# Reading a minibinder interface on a DUF4352 protein

The surface this binder covers, on a DUF4352 domain-containing protein from Acetobacteraceae, consists mostly of loops, with a few strand residues alongside. It is largely polar, offering exposed backbone, small hydrogen-bonding side chains and charges of both signs.

Target sequence: MTPAPAAAPAAVPVRAQANIPLGVTIVAKSLERGEDAVVVTVIASFDSRATNSVMLANEPTFLRYGEDQRLALRQPSENRDLRIRNGESMEGQLVFPGFLPPETREVTLDFNEGQDASDISAPGLSLRIPLPAAP

The starting minibinder, 90 residues long: GDRILVLLFEISDDRAVVLVFEVDDDGKIYVLARKKVKKDDADDLVKEFIDEYDAERLKPKSDDRALIITKDDTYIFRRDSDGNVFIFEQ

Modelled complex:
Amino acid sequence: MTPAPAAAPAAVPVRAQANIPLGVTIVAKSLERGEDAVVVTVIASFDSRATNSVMLANEPTFLRYGEDQRLALRQPSENRDLRIRNGESMEGQLVFPGFLPPETREVTLDFNEGQDASDISAPGLSLRIPLPAAP
Amino acid sequence: GDRILVLLFEISDDRAVVLVFEVDDDGKIYVLARKKVKKDDADDLVKEFIDEYDAERLKPKSDDRALIITKDDTYIFRRDSDGNVFIFEQ
């Protein structure tokens, strides 16, 4: 009897949204605990009177769990800094190589770690994402 | 949108932030590139950005402020000690 293949990791729906006054709104739609990476599907939009684009990952960007544990974003090759033009939105997958402990009940997306939320081009933004317990 | 400018702010004896931005026909700012570097590397980075973007260097008004005058508005760029850059309309 051949053992059944391991179930593919399933994306779980999440409900998390954050915005900052510069005009960024980000919504997390799902999180998938893969074997070698955590993948978060987000929709981000930018609407601003001050500037025509923003970069959400010009500085280091992380998925944080616990007090000091974090997974670094794999910068996407086609939009390395996660640039969004004014008046546009994008949906995409953010990939964080590594894994979360199974007991993890919350993660935080930290965009442009250390940056002020009002920086004109590389604003900091944090998004808390509650998780169901791993199966 | 025909002015592309490079702005350098020193943020410590050891660090600087360099921005490249365009002022478009409506007077809006579009930051084309941004990078924090060691102070010793900052002038070289400015030269690289000027060449890459066909830009001009904007002279800051002070250590932490620069002014952009557009057709209808004056904008103030300010940096804080950590290298965050903020824009204000006067």

The binder's third strand runs past target Thr51, Asn52, Ser53 and Arg83, then reaches Asn58, Glu59 and Gln115. Its sixth strand meets the target loop from Gln115 to Ile120. Every structure here, and every gain, loss or tie, is computed rather than measured. Each candidate is made from the incumbent, the best design so far.

## The third strand beside target Asn52

Binder Tyr30 rests against target Asn52, Ser53 and Arg85, and hydrogen-bonds to that arginine. Does binding get worse or better with Y30R?

Worse, most likely. The candidate has no reliable placement on the target. A positive charge close to target Arg85 and Arg83 may be repelled.

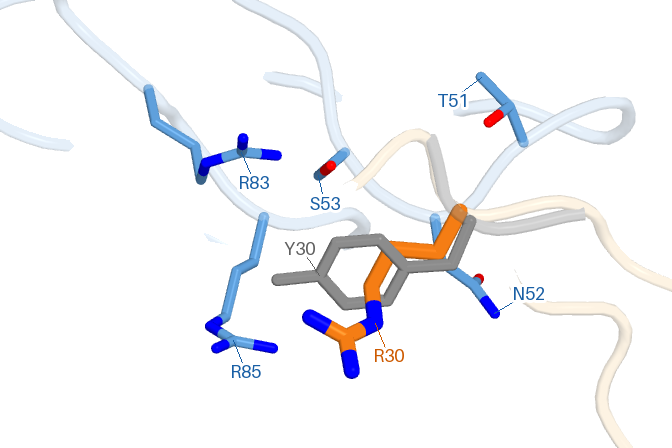
Y30R near target Asn52, Ser53 and Arg85, with the old side chain gray, the new one orange and target residues blue. Each close-up shows one of several predicted models, with close polar atoms joined by dashes; a bond that most other predictions lack is treated as absent in the text.

Binder Val17, on the second strand, makes no lasting target contact, while Lys28 leans on target Asn52. What does V17I/K28M do to complex formation?

It is predicted to be disfavoured, and no dependable bound structure emerges. The contacts do not explain the loss, and neither change can be blamed alone.

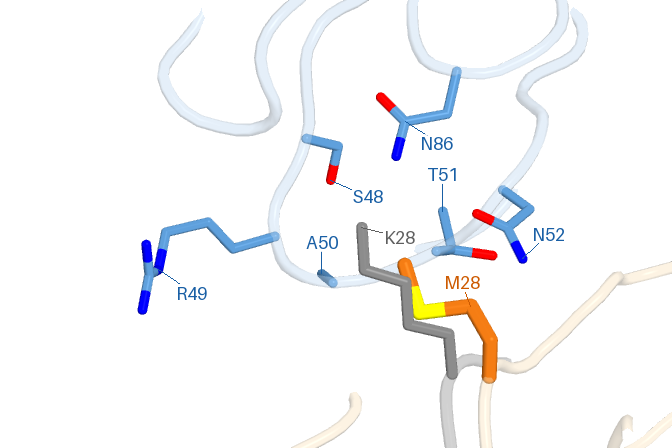
K28M beside target Arg49, Thr51 and Asn52.

Binder Ile29 hydrogen-bonds through its backbone to target Thr51 and to the backbone of Asn52. Suppose I29K is introduced: what happens to binding?

It probably weakens sharply, and the binder's position becomes uncertain. Lysine offers the same backbone groups, so the side chain seems to matter too. Isoleucine, branched at its beta carbon, favors a strand shape and may keep those bonds aligned.

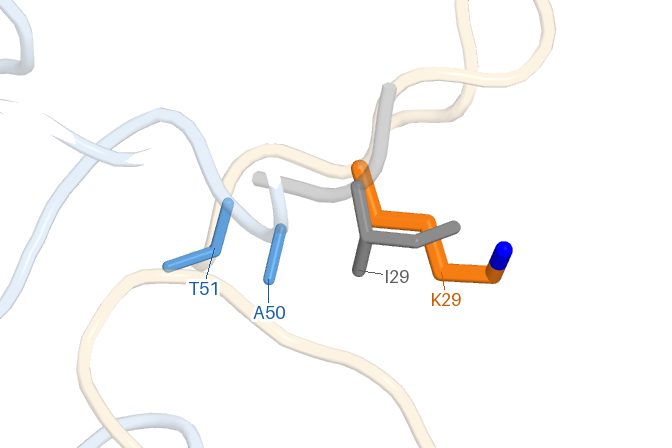
I29K, overlaid on the incumbent's pose, near target Ala50 and Thr51.

## The sixth strand and the acidic patch

Binder Gly83 grazes target Asp119, and Phe86 lies against target Asp116 and Ser118. Is G83A/F86M worse at binding than the incumbent?

Yes, it is predicted to be far worse, with no trustworthy arrangement of the complex. Glycine may permit a backbone shape that alanine resists, or flexible methionine may be a poor substitute for a flat ring.

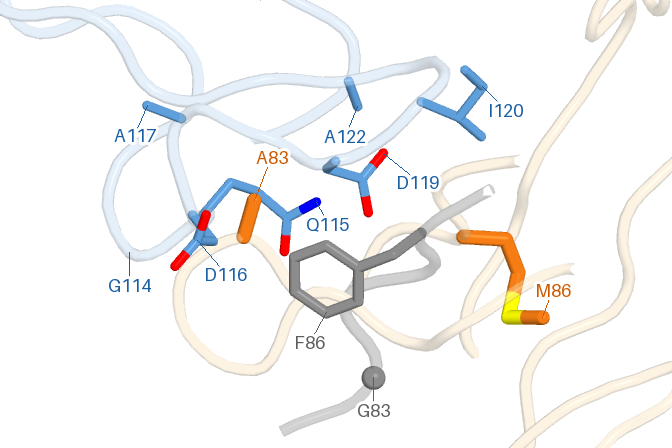
G83A/F86M, overlaid on the incumbent's pose, near target Asp116 and Asp119.

Binder Arg34 hydrogen-bonds to target Asn58 and Gln115, touches Ala122 and forms a salt bridge with Glu59. Binder Tyr30 sits by target Asn52, Ser53 and Arg85. Can you tell whether binding to the target gets worse or better with Y30W/R34W?

Much worse, most likely, and the new contacts cannot be read. Tryptophan cannot replace arginine's charge or its several hydrogen bonds, although extra bulk at position 30 could also contribute.

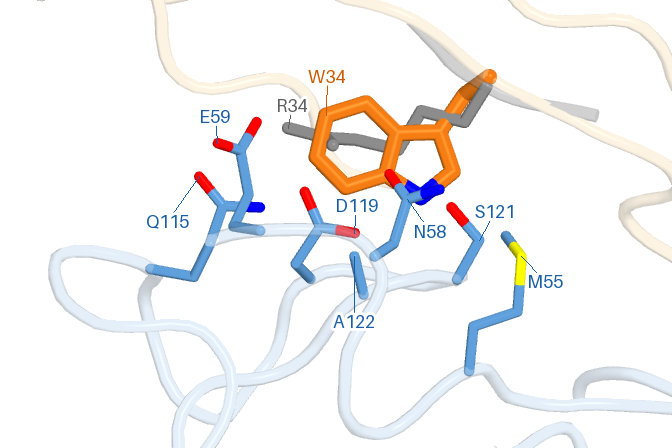
R34W, overlaid on the incumbent's pose, near target Asn58, Glu59 and Gln115.

I29F/R34H/I87R alters the binder residues that pair with target Asn52, bridge to Glu59 and touch Ile120, respectively. How does complex formation respond?

It is predicted to be strongly disfavoured, with no convincing fit. Each change is suspect: phenylalanine lacks beta branching, histidine is short and usually neutral, and arginine brings a charge to a hydrophobic contact.

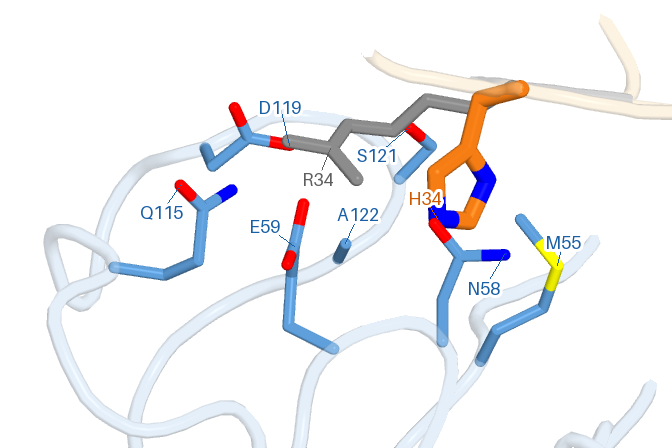
R34H, overlaid on the incumbent's pose, near target Asn58, Glu59 and Gln115.

## The flanks at target Asn52 and Ile120

Binder Lys28 touches target Asn52, Ala33 brushes target Arg83, and Ile87 meets target Ile120. Suppose K28M/A33E/I87V is introduced: what becomes of binding?

It likely improves, and this candidate becomes the incumbent. Met28 lies along target Arg49, Thr51 and Asn52, Val87 keeps the Ile120 contact, and Glu33 has no steady partner. An uncharged chain plausibly suits the neighborhood of Arg49 better than lysine does. Still, K28M also appeared in a losing pair, so the credit belongs to the three changes together.

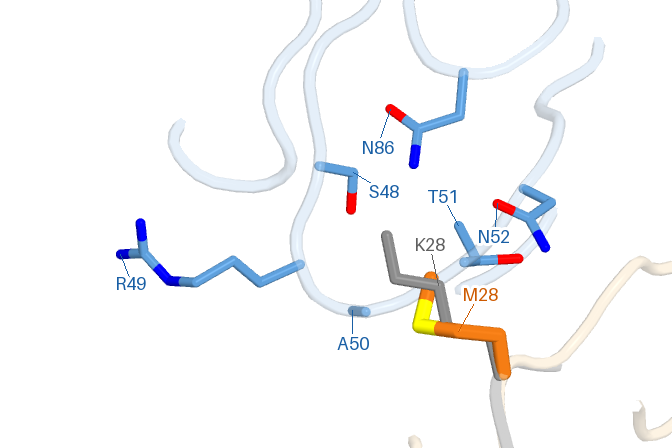
K28M alongside target Arg49, Ala50, Thr51 and Asn52.

Binder Met28 now covers that stretch, the Leu32 backbone bonds to target Arg83, and Arg34 engages target Asn58, Glu59 and Gln115. Is M28T/L32S/R34I a poorer binder than the incumbent?

Yes, it is expected to be much poorer, and its placement is unresolved. All three side chains shrink, and isoleucine cannot make the salt bridge, so both packing and polar contacts may suffer.

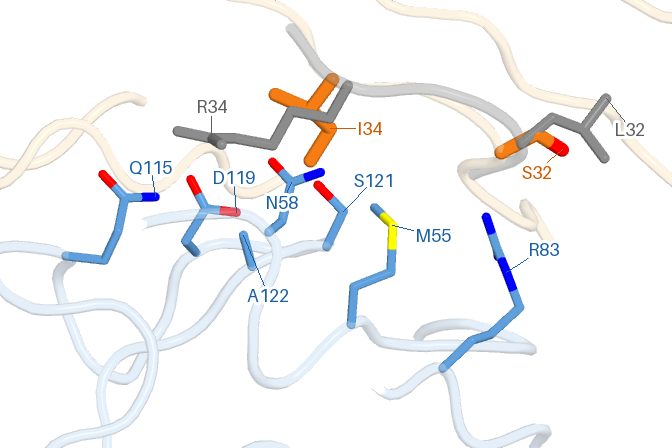
L32S/R34I, overlaid on the incumbent's pose, near target Asn58, Arg83 and Gln115.

Binder Met28 and Ile29 adjoin target Thr51 and Asn52, while the Val85 backbone bonds to target Asp119 and Ile120. With M28R/I29V/V85D, would you say binding gets worse or better?

Far worse, most likely, with no credible bound structure. Like charges offer one explanation: binder Arg28 would approach target Arg49, and binder Asp85 would approach target Asp119.

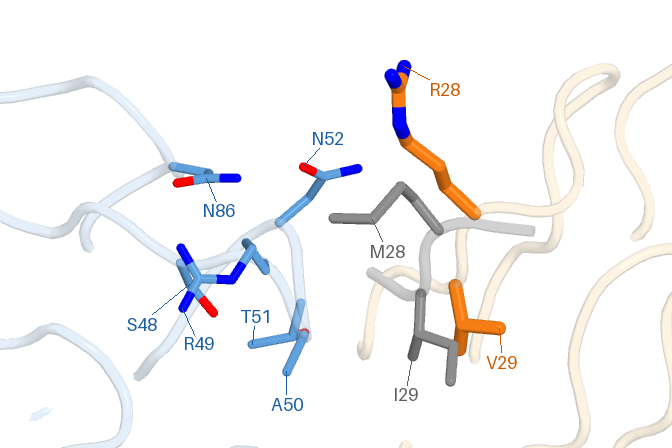
M28R/I29V, overlaid on the incumbent's pose, near target Arg49, Thr51 and Asn52.

Binder Leu19 only skims target Ser121, whereas Ile29 makes backbone bonds to target Thr51 and Asn52. What would you predict for complex formation with L19V/I29F?

It is computed to be heavily disfavoured, leaving no reliable contacts to inspect. A ring may fit badly at position 29, or shortening Leu19 may disturb the binder's own packing.

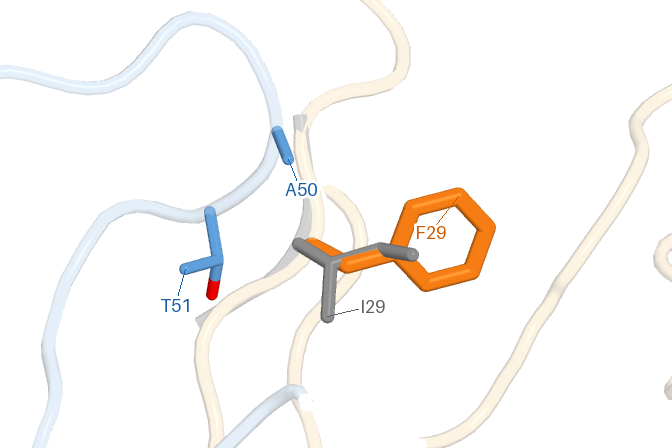
I29F, overlaid on the incumbent's pose, near target Ala50 and Thr51.

## Around target Glu59 and the Gln115 loop

Binder Lys36 forms a salt bridge with target Glu59 and a hydrogen bond with Gln115. Binder Phe86 covers target Asp116, Ser118 and Asp119. If K36R/F86V is introduced, what happens to binding?

It probably weakens greatly, and the complex cannot be modelled with confidence. Arginine preserves the positive charge, so losing the broad ring seems the likelier cause.

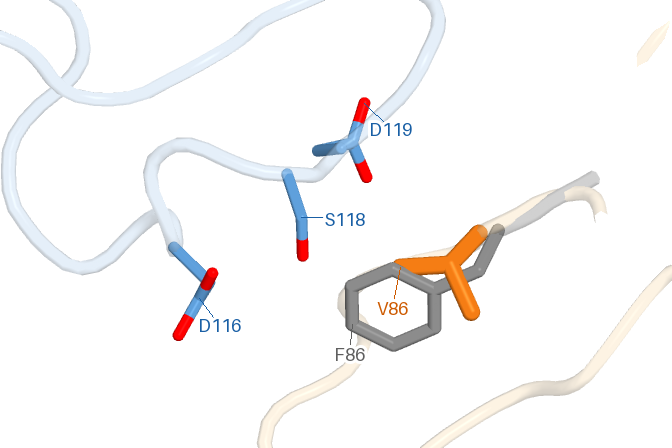
F86V beside target Asp116, Ser118 and Asp119.

K36R/D82N combines the same change opposite target Glu59 and Gln115 with one at binder Asp82, a loop residue without a stable target contact. Does it bind worse than the incumbent?

No, it is predicted to bind better, and both changes carry forward. Arg36 keeps the salt bridge and hydrogen bond, while Asn82 still has no steady partner. Arginine's broad charged tip may serve these bonds better, or removing a negative charge may ease the approach to an acidic loop. The result also strengthens the suspicion against F86V.

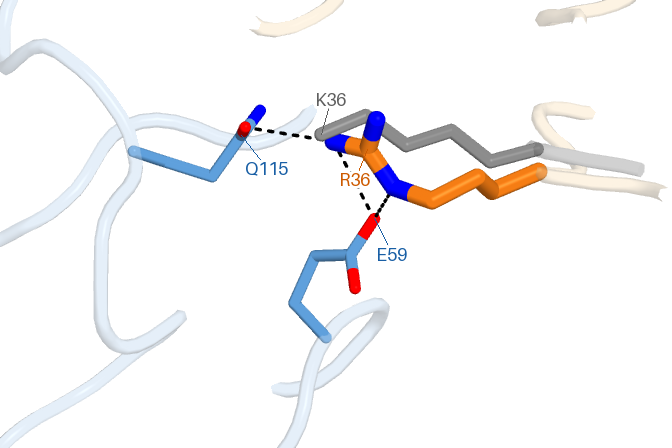
K36R facing target Glu59 and Gln115.

Three binder residues hold the target through their backbones: Ile29 at target Thr51 and Asn52, Val31 at Ser53 and Arg83, and Val85 at Asp119 and Ile120. Val31 also touches target Ser121. Does I29A/V31M/V85A help or hurt binding?

It most likely hurts a great deal, and no clear docking remains. Removing three beta-branched residues may loosen the strands that present those bonds.

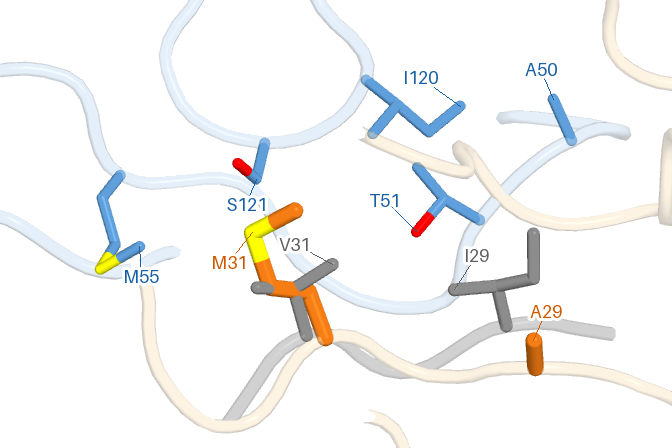
I29A/V31M, overlaid on the incumbent's pose, near target Thr51, Met55 and Ser121.

Binder Gly83 lightly contacts target Asp119, and Asn84 hydrogen-bonds to target Gln115 and the backbone of Asp116. How does G83R/N84H affect complex formation?

It is predicted to be strongly disfavoured, with the bound arrangement in doubt. Arginine might seem suited to an acidic loop, but both candidates replacing Gly83 fare badly, hinting that glycine's size or flexibility matters. Histidine could also disrupt the hydrogen bonds.

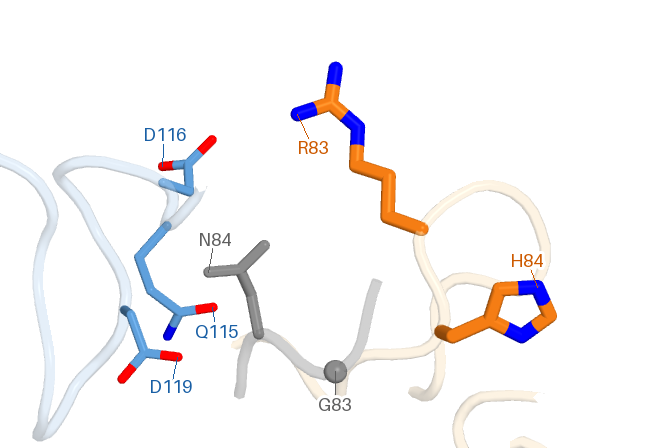
G83R/N84H, overlaid on the incumbent's pose, near target Gln115, Asp116 and Asp119.

Besides making those bonds, binder Asn84 nestles against target Asp116 and Asp119. Suppose N84S is introduced alone: what happens to binding?

Probably little changes, and the incumbent stays. Serine keeps both hydrogen bonds and still touches Asp119, which may be enough here. Elsewhere, binder Phe86 loses contact with target Asp119 and binder Asp80 comes near the like-charged target Asp116, at no evident net cost.

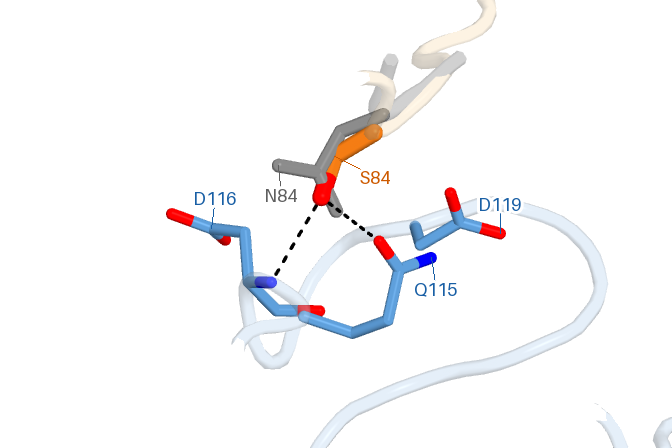
N84S beside target Gln115, Asp116 and Asp119.

## From target Arg49 to Ser53

Binder Met28 spans target Arg49 through Asn52, Ile29 bonds to target Thr51 and Asn52, and Glu33 just reaches target Arg83. Is M28R/I29V/E33V worse at binding than the incumbent?

Yes, by a wide predicted margin, and no firm placement is found. Adding arginine and removing glutamate makes this strand more positive near the target's arginines, which may be unfavorable. Trimming Ile29 could matter too.

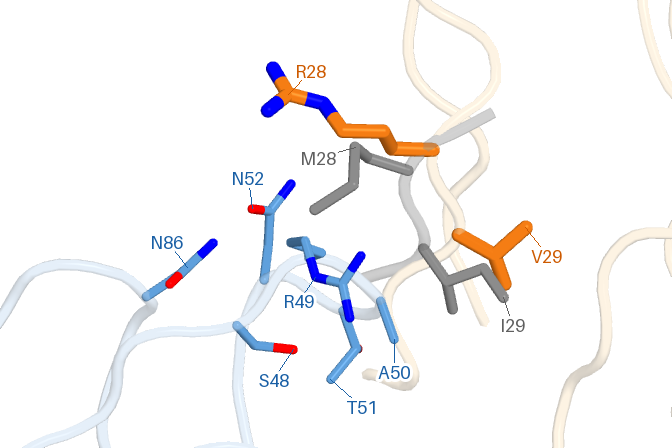
M28R/I29V, overlaid on the incumbent's pose, near target Arg49, Ala50 and Asn52.

Binder Tyr30 contacts target Asn52, Ser53 and Arg85, and the Leu32 backbone bonds to target Arg83. Does binding get worse or better with Y30A/L32P?

Much worse, most likely, with no dependable model of the complex. Proline lacks a backbone NH and tends to distort strands, while alanine offers no side-chain hydrogen bond. Either could contribute.

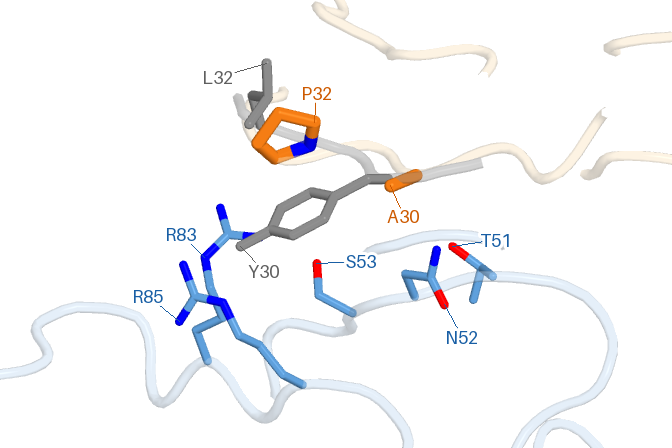
Y30A/L32P, overlaid on the incumbent's pose, near target Ser53, Arg83 and Arg85.

Y30N replaces only the binder tyrosine that lies on target Asn52 and Ser53 and bonds to Arg85. What do you expect for complex formation?

It is predicted to be favoured, making this the incumbent. Asn30 gives up the Arg85 bond but stays against Asn52 and hydrogen-bonds to both the backbone and side chain of target Ser53. This single change earns the credit, probably because a short amide matches the nearby polar groups better than a long ring does.

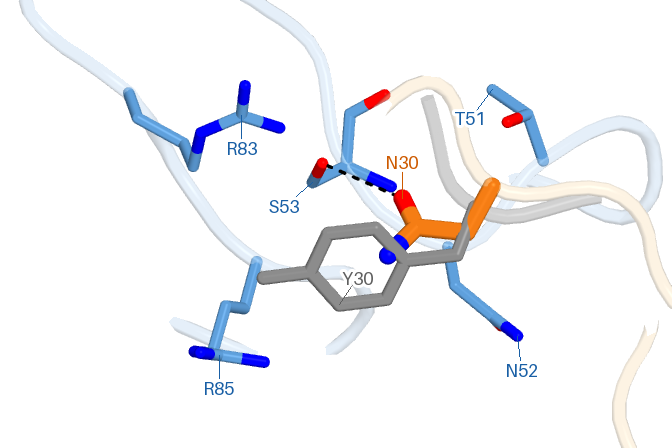
Y30N beside target Asn52, Ser53 and Arg85.

With binder Asn30 touching target Asn52 and bonded twice to Ser53, suppose N30D is introduced. What happens to binding?

Probably very little, so Asn30 is kept. Aspartate retains the Asn52 contact and one Ser53 bond and gains a salt bridge with target Arg85, but loses the bond to the Ser53 backbone. The gain and loss may roughly cancel.

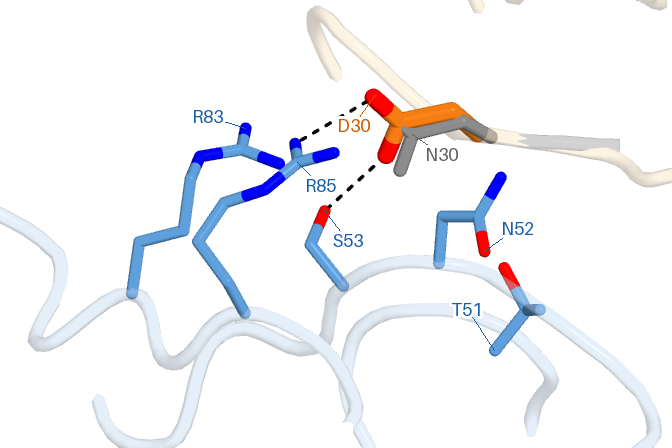
N30D beside target Asn52, Ser53 and Arg85.

## The whole interface

The best design carries K28M/Y30N/A33E/K36R/D82N/I87V. Its interface is modelled with confidence, and it is predicted to bind far better than the start.

Final sequence: GDRILVLLFEISDDRAVVLVFEVDDDGMINVLERKRVKKDDADDLVKEFIDEYDAERLKPKSDDRALIITKDDTYIFRRDSNGNVFVFEQ

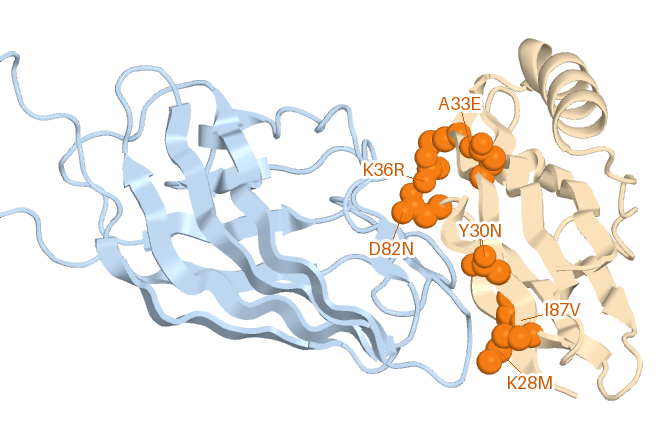
The final complex, with the target pale blue, the binder pale orange and side chains that differ from the start as orange spheres.

The predictions favor two binder strands that hydrogen-bond to the target through their backbones at positions 29, 31, 32 and 85. They favor keeping Ile29, Val31, Leu32 and Val85, although only Ile29 is tested alone. Beside the target stretch from Arg49 to Ser53, the preferred design has uncharged methionine at 28 and a short hydrogen-bonding residue at 30, where asparagine and aspartate do about equally well.

Opposite target Glu59 and Gln115, the predictions favor long, positive side chains, with arginine at 34 and 36. Along the target loop ending at Ile120, they support glycine at 83, asparagine or serine at 84, phenylalanine at 86 and a branched hydrophobic residue at 87.

They argue against positive charge at 28 through 30, proline within the contacting strand, an acid at 85, and losing Arg34 or the Phe86 ring. The warnings at 29 and 30 rest on single changes; the others are inferred from combinations and are less certain.